# Side-chain swaps in a minibinder against an AlpA family protein

The target was an AlpA family phage regulatory protein from Gammaproteobacteria, possibly a single domain of the full protein. Its binding site consisted of a helical surface and the loops and strand nearby.

Target sequence: MSDTAKRAIPETGFLRLTDVLQFIPISRSTWWLWVANGKAPAPIKLGPKTTAWKAEEISAFIEELSNRGKL

Starting sequence of the 91-residue binder: SIDALEEKLNSLSPEEAEKFVESAVDEVLNEYNSPEARRLKRVLEAAFDDAEEEGSDDESTKDIAFAGGLALARLVSDEEEIDKVIEKVSQ

Co-folded model of the target and the binder:
């Protein structure tokens, strides 16, 4: 089994859901629940069937989660 | 009620659950036409498209439908209105 872990989120570019979940270790259904409730960044369609998130938006969201946990 | 919504979604096949939740969102959007309902509609379209693109199994489709239903229930807030939507879409 090859190592698929990422060390850091890129500053720019796009992340597929599989990549997002490597940085935010929650279930797929929880992620979509958060997105649907406006609690997580909205996706961008790169094509008719291709959904992704802007890396900088994911980074900002992770920072927000960290601050919520600190308080 | 939220319990009734969960029970309904659990009773449906993945394809039926997807259609049900999309119809329920459309019903709420028609009644309220709120920014939140419009966003939920776009999010669910993206979620179902993503699952299809990745070749996700039927369990993933049903998980997305379930998440959409719970988000819709939160948006509506009123248990009686949730029950009305379930009844209308189920007809």
């Amino acid at each position: 089994m090859s190592d698929t872990a990422k060390r850091a989120i890129p500053e720019t570019g796009f992340l597929r859901l599989t990549d997002v979940l490597q940085f935010i270790p929650i279930s797929r259904s929880t992620w979509w629940l958060w997105v649907a409730n406006g609690k997580a960044p909205a996706p961008i369609k790169l094509g008719p069937k291709t959904t992704a998130w802007k890396a900088e938006e994911i980074s900002a969201f992770i920072e927000e989660l960290s601050n919520r946990g600190k308080l | 009620s939220i319990d009734a919504l969960e029970e309904k979604l659990n009773s449906l096949s993945p394809e039926e659950a997807e259609k049900f939740v999309e119809s329920a969102v459309d019903e709420v959007l028609n009644e309220y036409n709120s920014p939140e309902a419009r966003r939920l509609k776009r999010v669910l379209e993206a979620a179902f498209d993503d699952a299809e693109e990745e070749g996700s199994d039927d369990e993933s489709t049903k998980d997305i439908a379930f998440a959409g239903g719970l988000a819709l229930a939160r948006l509506v807030s009123d248990e009686e209105e949730i029950d009305k939507v379930i009844e209308k879409v189920s007809q």

All structures and outcomes described here came from computation, and no affinity was measured.

In the starting model, the binder's third and fourth helices lay against the target's Ser29, Trp32, Leu33, Val35 and Ala36. Acidic binder side chains also paired with the target's Arg28, Lys45 and Lys49. Each variant was built on, and compared with, the best design up to that point, called the working design.

## A67V

The sequence containing A67V was predicted to bind the target more tightly. Ala67, in the binder's fourth helix, had touched the target's Leu33. Valine kept that contact and also reached Trp32, so its extra methyl groups probably filled space against this hydrophobic surface. The swap entered the working design.

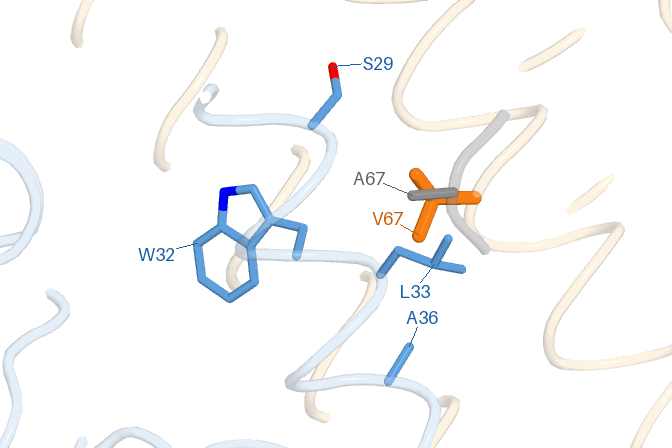
A67V beside the target's Ser29, Trp32, Leu33 and Ala36, with the old side chain in gray, the new one in orange and target residues in blue. The close-ups each come from a single predicted structure, whose polar contacts are dashed; the text counts only contacts that most of the models share.

## D50E

D50E was favorable for predicted binding. In the binder's third helix, Asp50 had rested on the target's Trp32 and formed a salt bridge with Arg28. Glutamate, one carbon longer, stayed on Trp32 but paired with Arg16 instead, and the binder's Arg39 gained a contact with the target's Gly38. The added reach may have suited this spot better. The swap was kept.

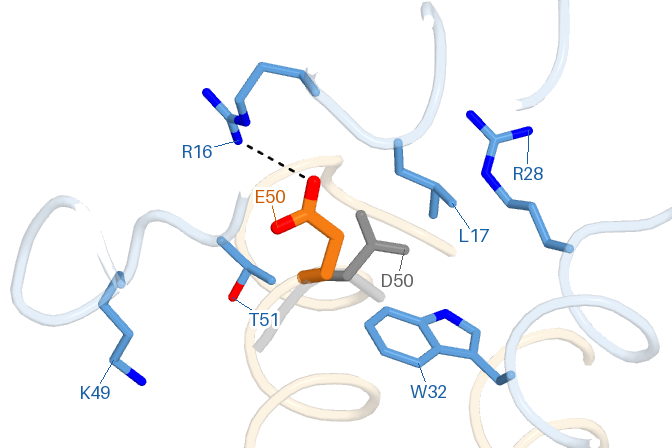
D50E with the target's Arg16, Arg28, Trp32 and neighboring residues.

## V89A

V89A, in the binder's fifth helix, left modelled binding essentially as it was. Neither valine nor the smaller alanine made a lasting contact with the target, and Val89 stayed.

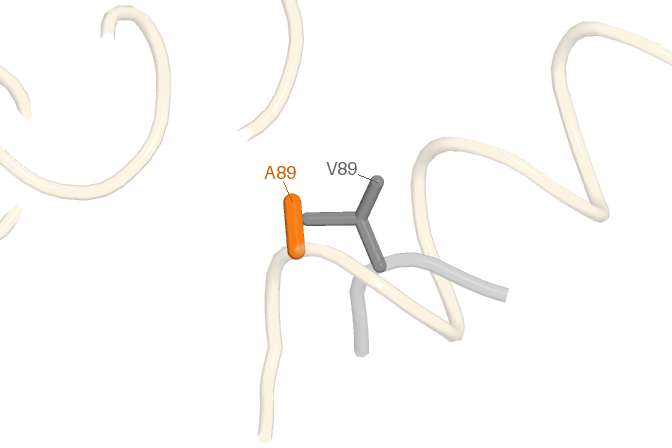
V89A, with no target residue near enough to be drawn.

## E50I

With E50I, computed binding stayed about where it had been. The binder lost its salt bridge to the target's Arg16, while isoleucine nestled against Leu17, Trp32, Thr51 and Trp53. Hydrophobic packing apparently made up for the lost charge pair, which suggested that this position could be satisfied in either way. Glu50 was retained.

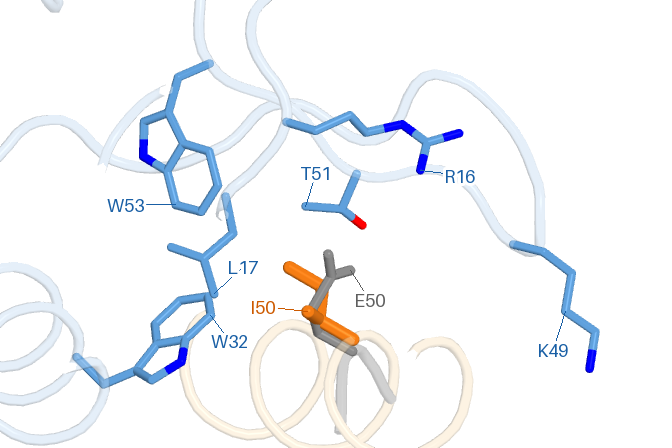
E50I among the target's Arg16, Leu17, Trp32, Lys49, Thr51 and Trp53.

## L70I

For L70I, predicted binding persisted much as in the working design. Leu70, in the binder's fourth helix, only grazed the target's Leu33, and isoleucine did the same. Moving the branch point of the side chain brought no closer fit, and leucine remained.

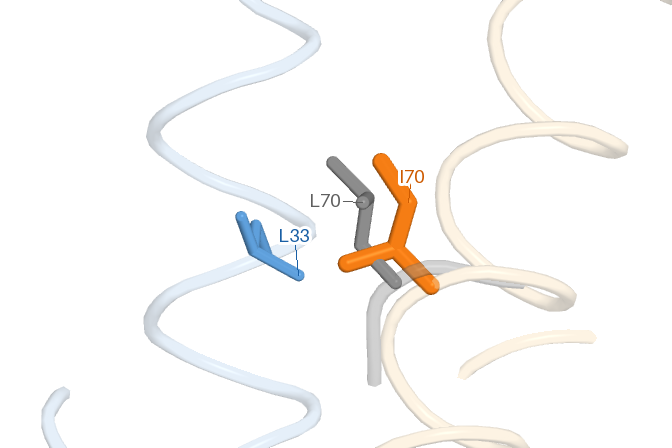
L70I next to the target's Leu33.

## I64L

I64L rendered the binder about equally potent in the prediction. Ile64, also in the fourth helix, had no consistent target contact in this model, whereas leucine reached the target's Trp32. The added contact brought no clear benefit, and the swap was not adopted.

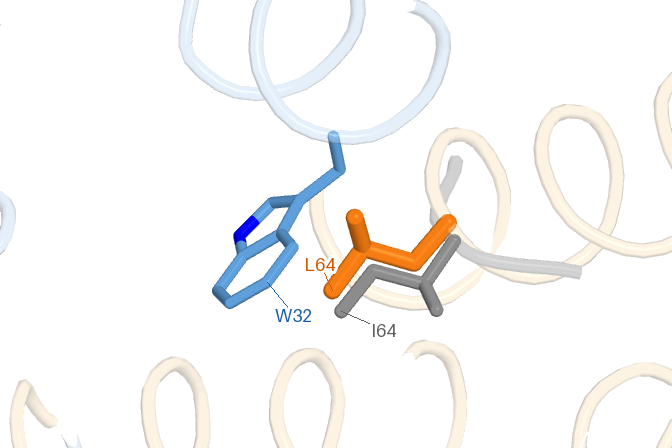
I64L next to the target's Trp32.

## E52D

The sequence containing E52D was expected to bind about as tightly as the working design. Glu52, in the binder's third helix, had formed a salt bridge with the target's Lys49, which the shorter aspartate only brushed. That bridge probably contributed little, as is common for charge pairs exposed to water. Glu52 was left in place.

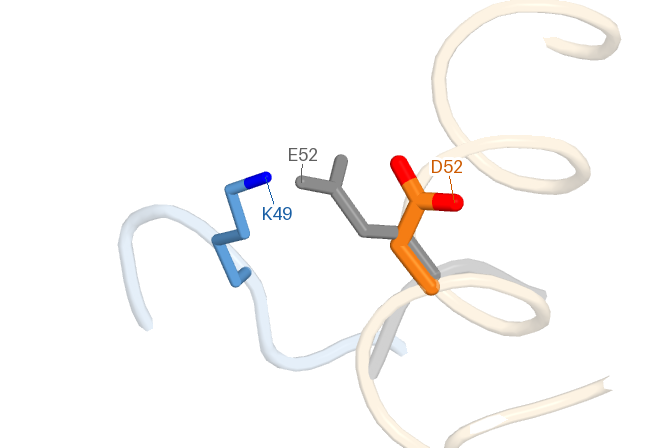
E52D near the target's Lys49.

## D63E

D63E was roughly neutral for predicted binding. Asp63, in the binder's fourth helix, lay just within reach of the target's Ser29, and the longer glutamate formed a hydrogen bond with it. Such a bond may merely replace one to water, which would explain the lack of gain. The swap was set aside.

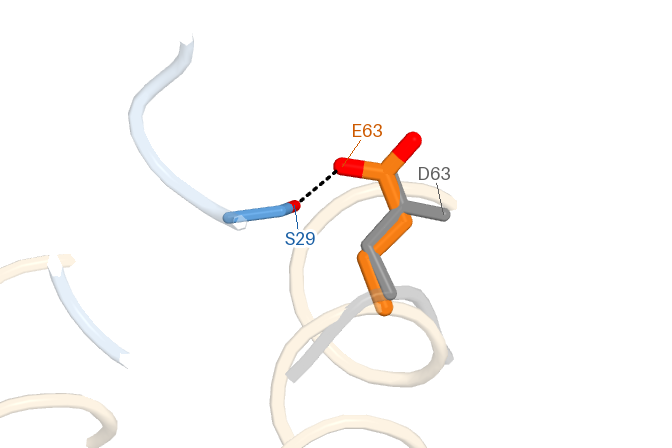
D63E beside the target's Ser29.

## D63S

D63S, at the same binder position, also left modelled binding much as it was. Serine skimmed the target's Ser29 as aspartate had, and the binder's Arg39 lost its contact with the target's Gly38. Across these three polar side chains, neither length nor charge seemed to matter much. Asp63 stayed.

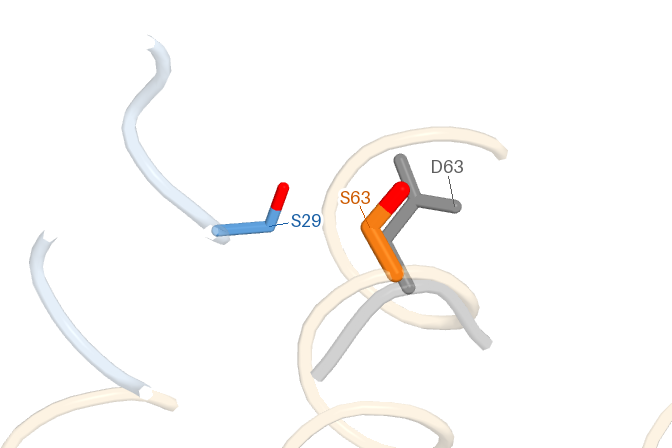
D63S beside the target's Ser29.

## E7A

When it came to E7A, computed binding hardly moved. This position in the binder's first helix did not engage the target with either side chain, so removing the charge altered no direct contact. Glu7 was retained.

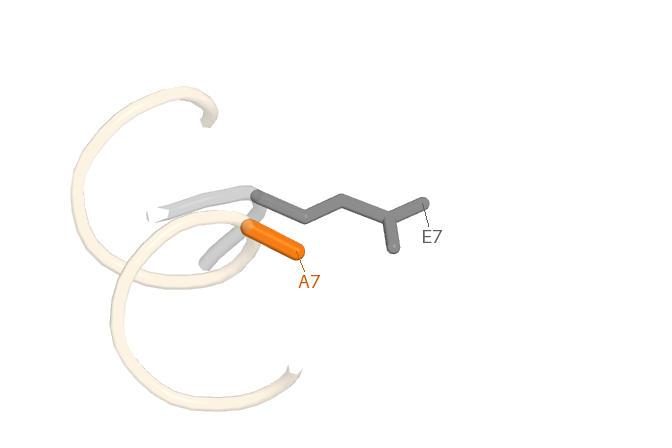
E7A, with no target residue close enough to appear.

## E50F/R74W

For E50F/R74W, predicted binding deteriorated sharply. The binder's Glu50 had paired with the target's Arg16 and rested on Trp32. Arg74, in the binder's fourth helix, had lain against the target's Asn37, close to the like charge of Lys39.

The variant could not be placed reliably on the target, so there were no new contacts to interpret. One or both aromatic rings may have been too bulky, but neither swap was tested alone. Since isoleucine had been tolerated at position 50, losing the charge there was unlikely to be the whole cause. Both swaps were discarded.

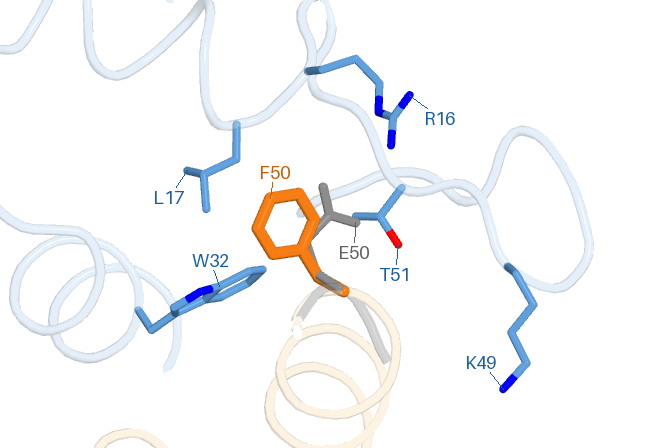
The E50F swap with the target's Arg16, Leu17, Trp32, Lys49 and Thr51.

## V43I/E52R

V43I/E52R made the binder more potent in the prediction. Val43, in the binder's third helix, had sat against the target's Trp32, Val35 and Ala36. Isoleucine held those contacts and extended to the target's Pro43. Meanwhile, arginine at binder position 52 gave up the salt bridge to the target's Lys49 and found no steady partner, and the binder's Arg39 slipped off Gly38.

Fuller hydrophobic packing was a plausible explanation, and E52D had already suggested that the bridge was dispensable. Because the swaps came together, however, neither could be credited alone. Both joined the working design.

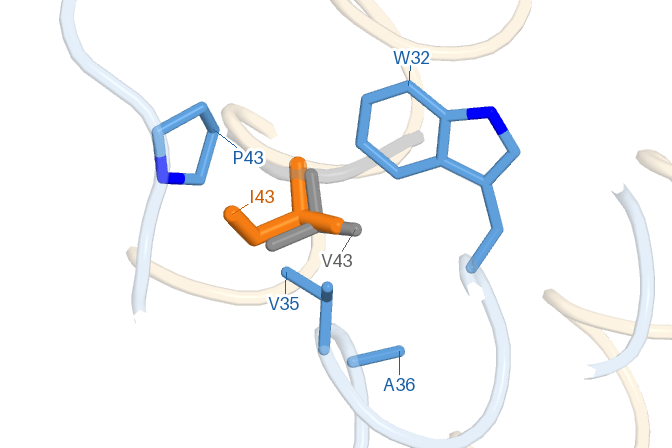
The V43I swap against the target's Trp32, Val35, Ala36 and Pro43.

## R39V

The sequence containing R39V was predicted to bind more loosely. From the binder's third helix, Arg39 had hydrogen-bonded to the backbone of the target's Val35 and Ala36. Valine's short, nonpolar side chain could not do so and made no lasting contact.

Elsewhere, the binder's Ile64 lost a contact it had by then developed with the target's Trp32, while Arg74 gained a hydrogen bond to the backbone of the target's Asn37. The loss of arginine's bonds at position 39 probably outweighed that gain. Arg39 was kept.

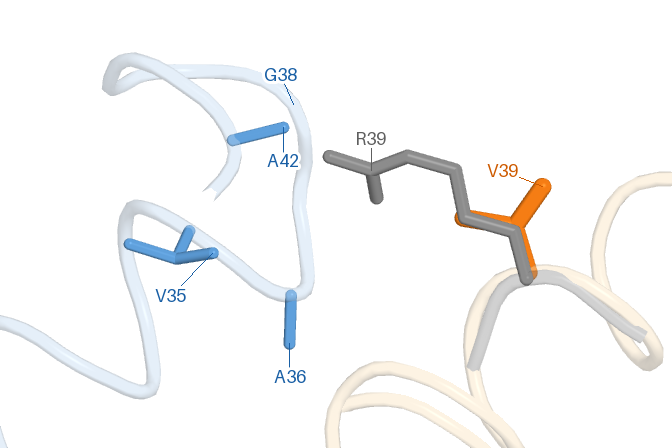
R39V near the target's Val35, Ala36, Gly38 and Ala42.

## V67A

V67A was strongly unfavorable for predicted binding. The binder's Val67 now spanned the target's Ser29, Trp32 and Leu33, whereas alanine reached only Leu33. The binder's Ile64 also came away from Trp32. This reversal agreed with A67V and suggested that valine both filled a gap and helped seat the surrounding helix. Val67 remained.

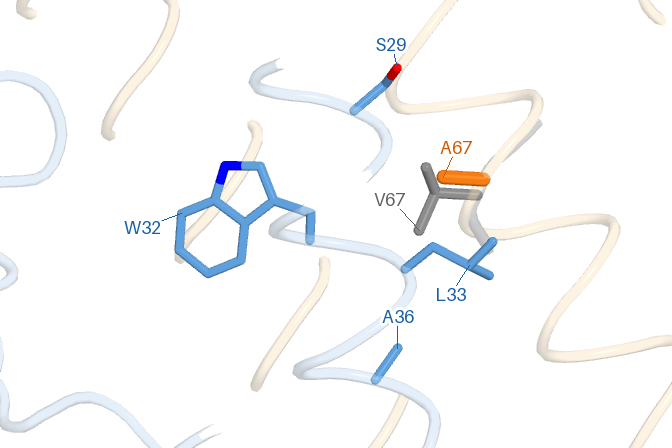
V67A beside the target's Ser29, Trp32, Leu33 and Ala36.

## E54D

E54D, in the loop after the binder's third helix, left computed binding about as it was. Both acids formed a salt bridge with the target's Arg28, perhaps because the loop and the long arginine could adjust to the shorter side chain. Glu54 stayed.

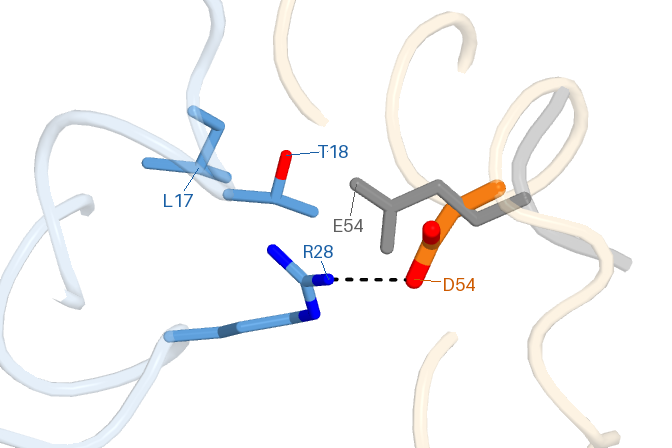
E54D with the target's Leu17, Thr18 and Arg28.

## A46V

With A46V, modelled binding stayed near its previous level. Ala46, in the binder's third helix, had made glancing contact with the target's Trp32 and Thr51, while valine pressed against Pro43, Lys45 and Thr51. The salt bridges also shifted: the binder's Glu50 moved from the target's Arg16 to Arg28, and the binder's Glu53 took up Arg16. The extra bulk seemed to rearrange the interface without a net gain, and Ala46 was retained.

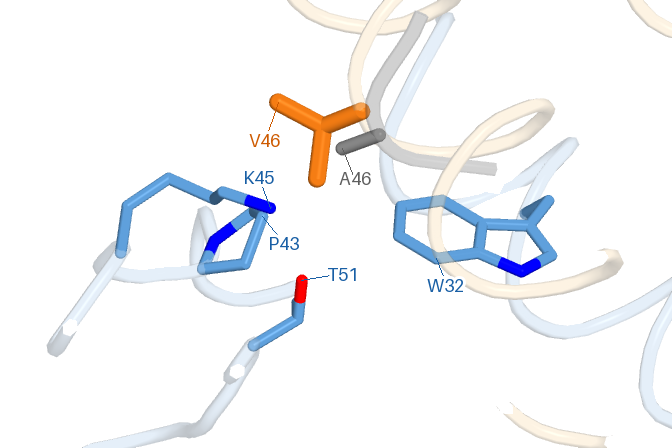
A46V among the target's Trp32, Pro43, Lys45 and Thr51.

## D57P

For D57P, predicted binding improved. Neither aspartate nor proline at this position, early in the binder's fourth helix, held a contact with the target. The only new contact was between the binder's Glu50 and the target's Thr51, so the contacts offered little explanation. Proline restricts the backbone and often suits the start of a helix, and it may have steadied the binder's shape. The swap was carried forward.

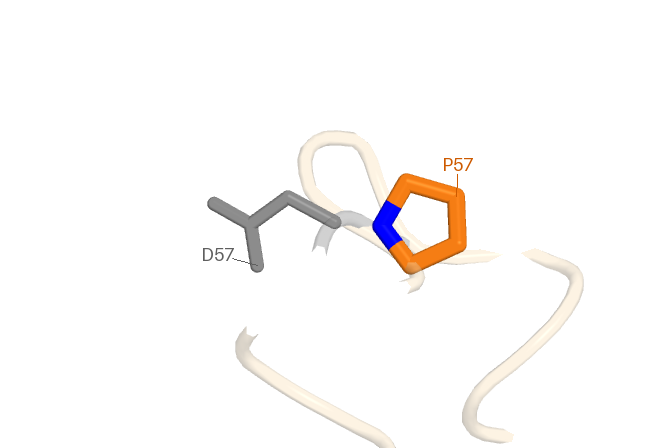
D57P, with no target residue within drawing range.

## I2L

I2L left the binder's expected potency about the same. This position in the first helix had no steady contact with the target before or after the conservative exchange. Ile2 stayed.

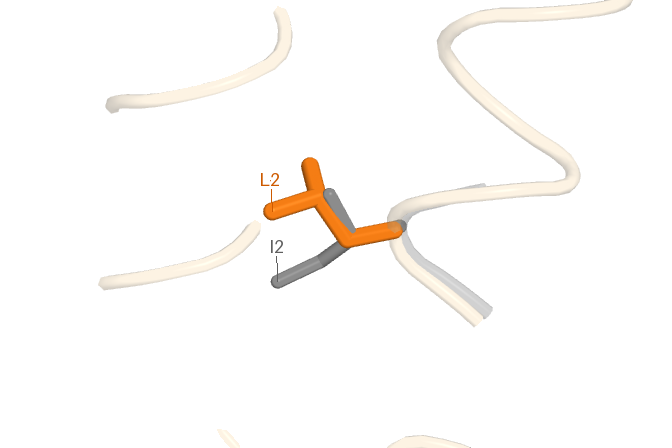
I2L, with no target residue near enough to be shown.

## N10D/S56L

The sequence containing N10D/S56L was predicted to bind more loosely. Position 10, in the binder's first helix, did not engage the target in either form. Ser56, in the loop before the fourth helix, had also been free of the target, but leucine leaned on the target's Arg28. The binder's Glu54 lost its packing against that arginine, and Glu50 left the target's Arg16 and Thr51 to pair with Arg28.

Leucine may have crowded this charged corner, although Glu50 had changed partners harmlessly in A46V and an effect of N10D could not be excluded. Neither swap was kept.

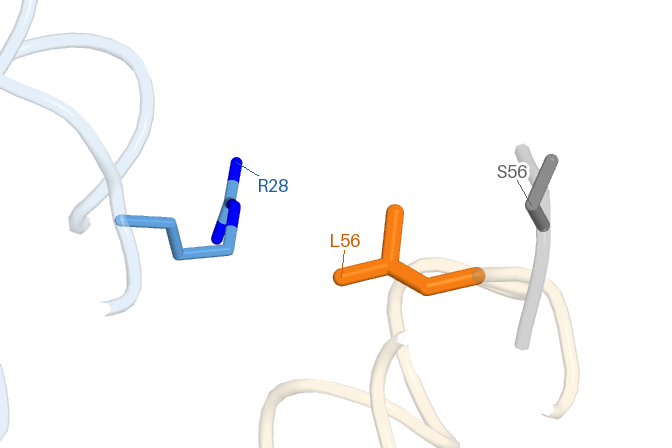
The S56L swap beside the target's Arg28.

## The final design

The best design overall carried V43I/D50E/E52R/D57P/A67V. It was predicted to bind far better than the starting design, and its interface was modelled with confidence.

Final sequence: SIDALEEKLNSLSPEEAEKFVESAVDEVLNEYNSPEARRLKRILEAAFDEAREEGSPDESTKDIAFVGGLALARLVSDEEEIDKVIEKVSQ

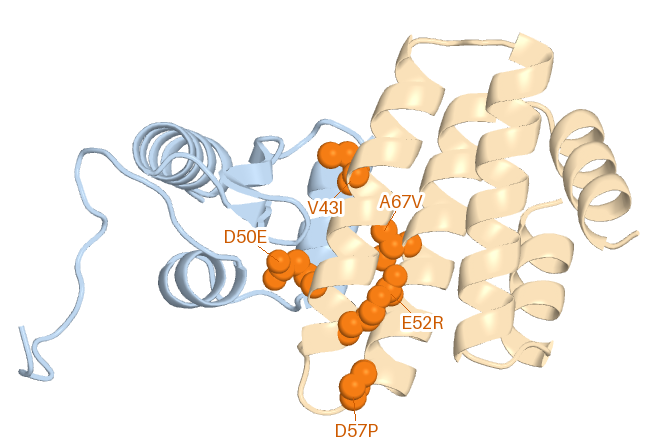
The whole final complex, with the target in pale blue, the binder in pale orange and the side chains that differ from the start as orange spheres.

## What this target wants from a binder

The predictions favored medium-sized, branched hydrophobic side chains around the target's Trp32. Valine at binder position 67, covering Trp32 and Leu33, had the clearest support. Isoleucine at binder position 43 covered the patch from Trp32 to Pro43, although it was tested only alongside E52R. The binder's Ala47, Ile64 and Leu70 extended this nonpolar surface.

Around that core, the predictions favored arginine at binder position 39, bonding to the backbone of the target's Val35 and Ala36. Binder position 50 did better with glutamate, reaching the target's Arg16, than with aspartate, and isoleucine served about as well as glutamate. Either acid at binder position 54 could pair with the target's Arg28. Proline was favored at binder position 57, probably for indirect reasons.

The changes to avoid, on these predictions, were shrinking Val67 to alanine, replacing Arg39 with valine, and introducing the pairs E50F/R74W or N10D/S56L. Added contacts from binder positions 46, 63 and 64 brought no clear predicted gain, and a salt bridge from position 52 to the target's Lys49 appeared unnecessary.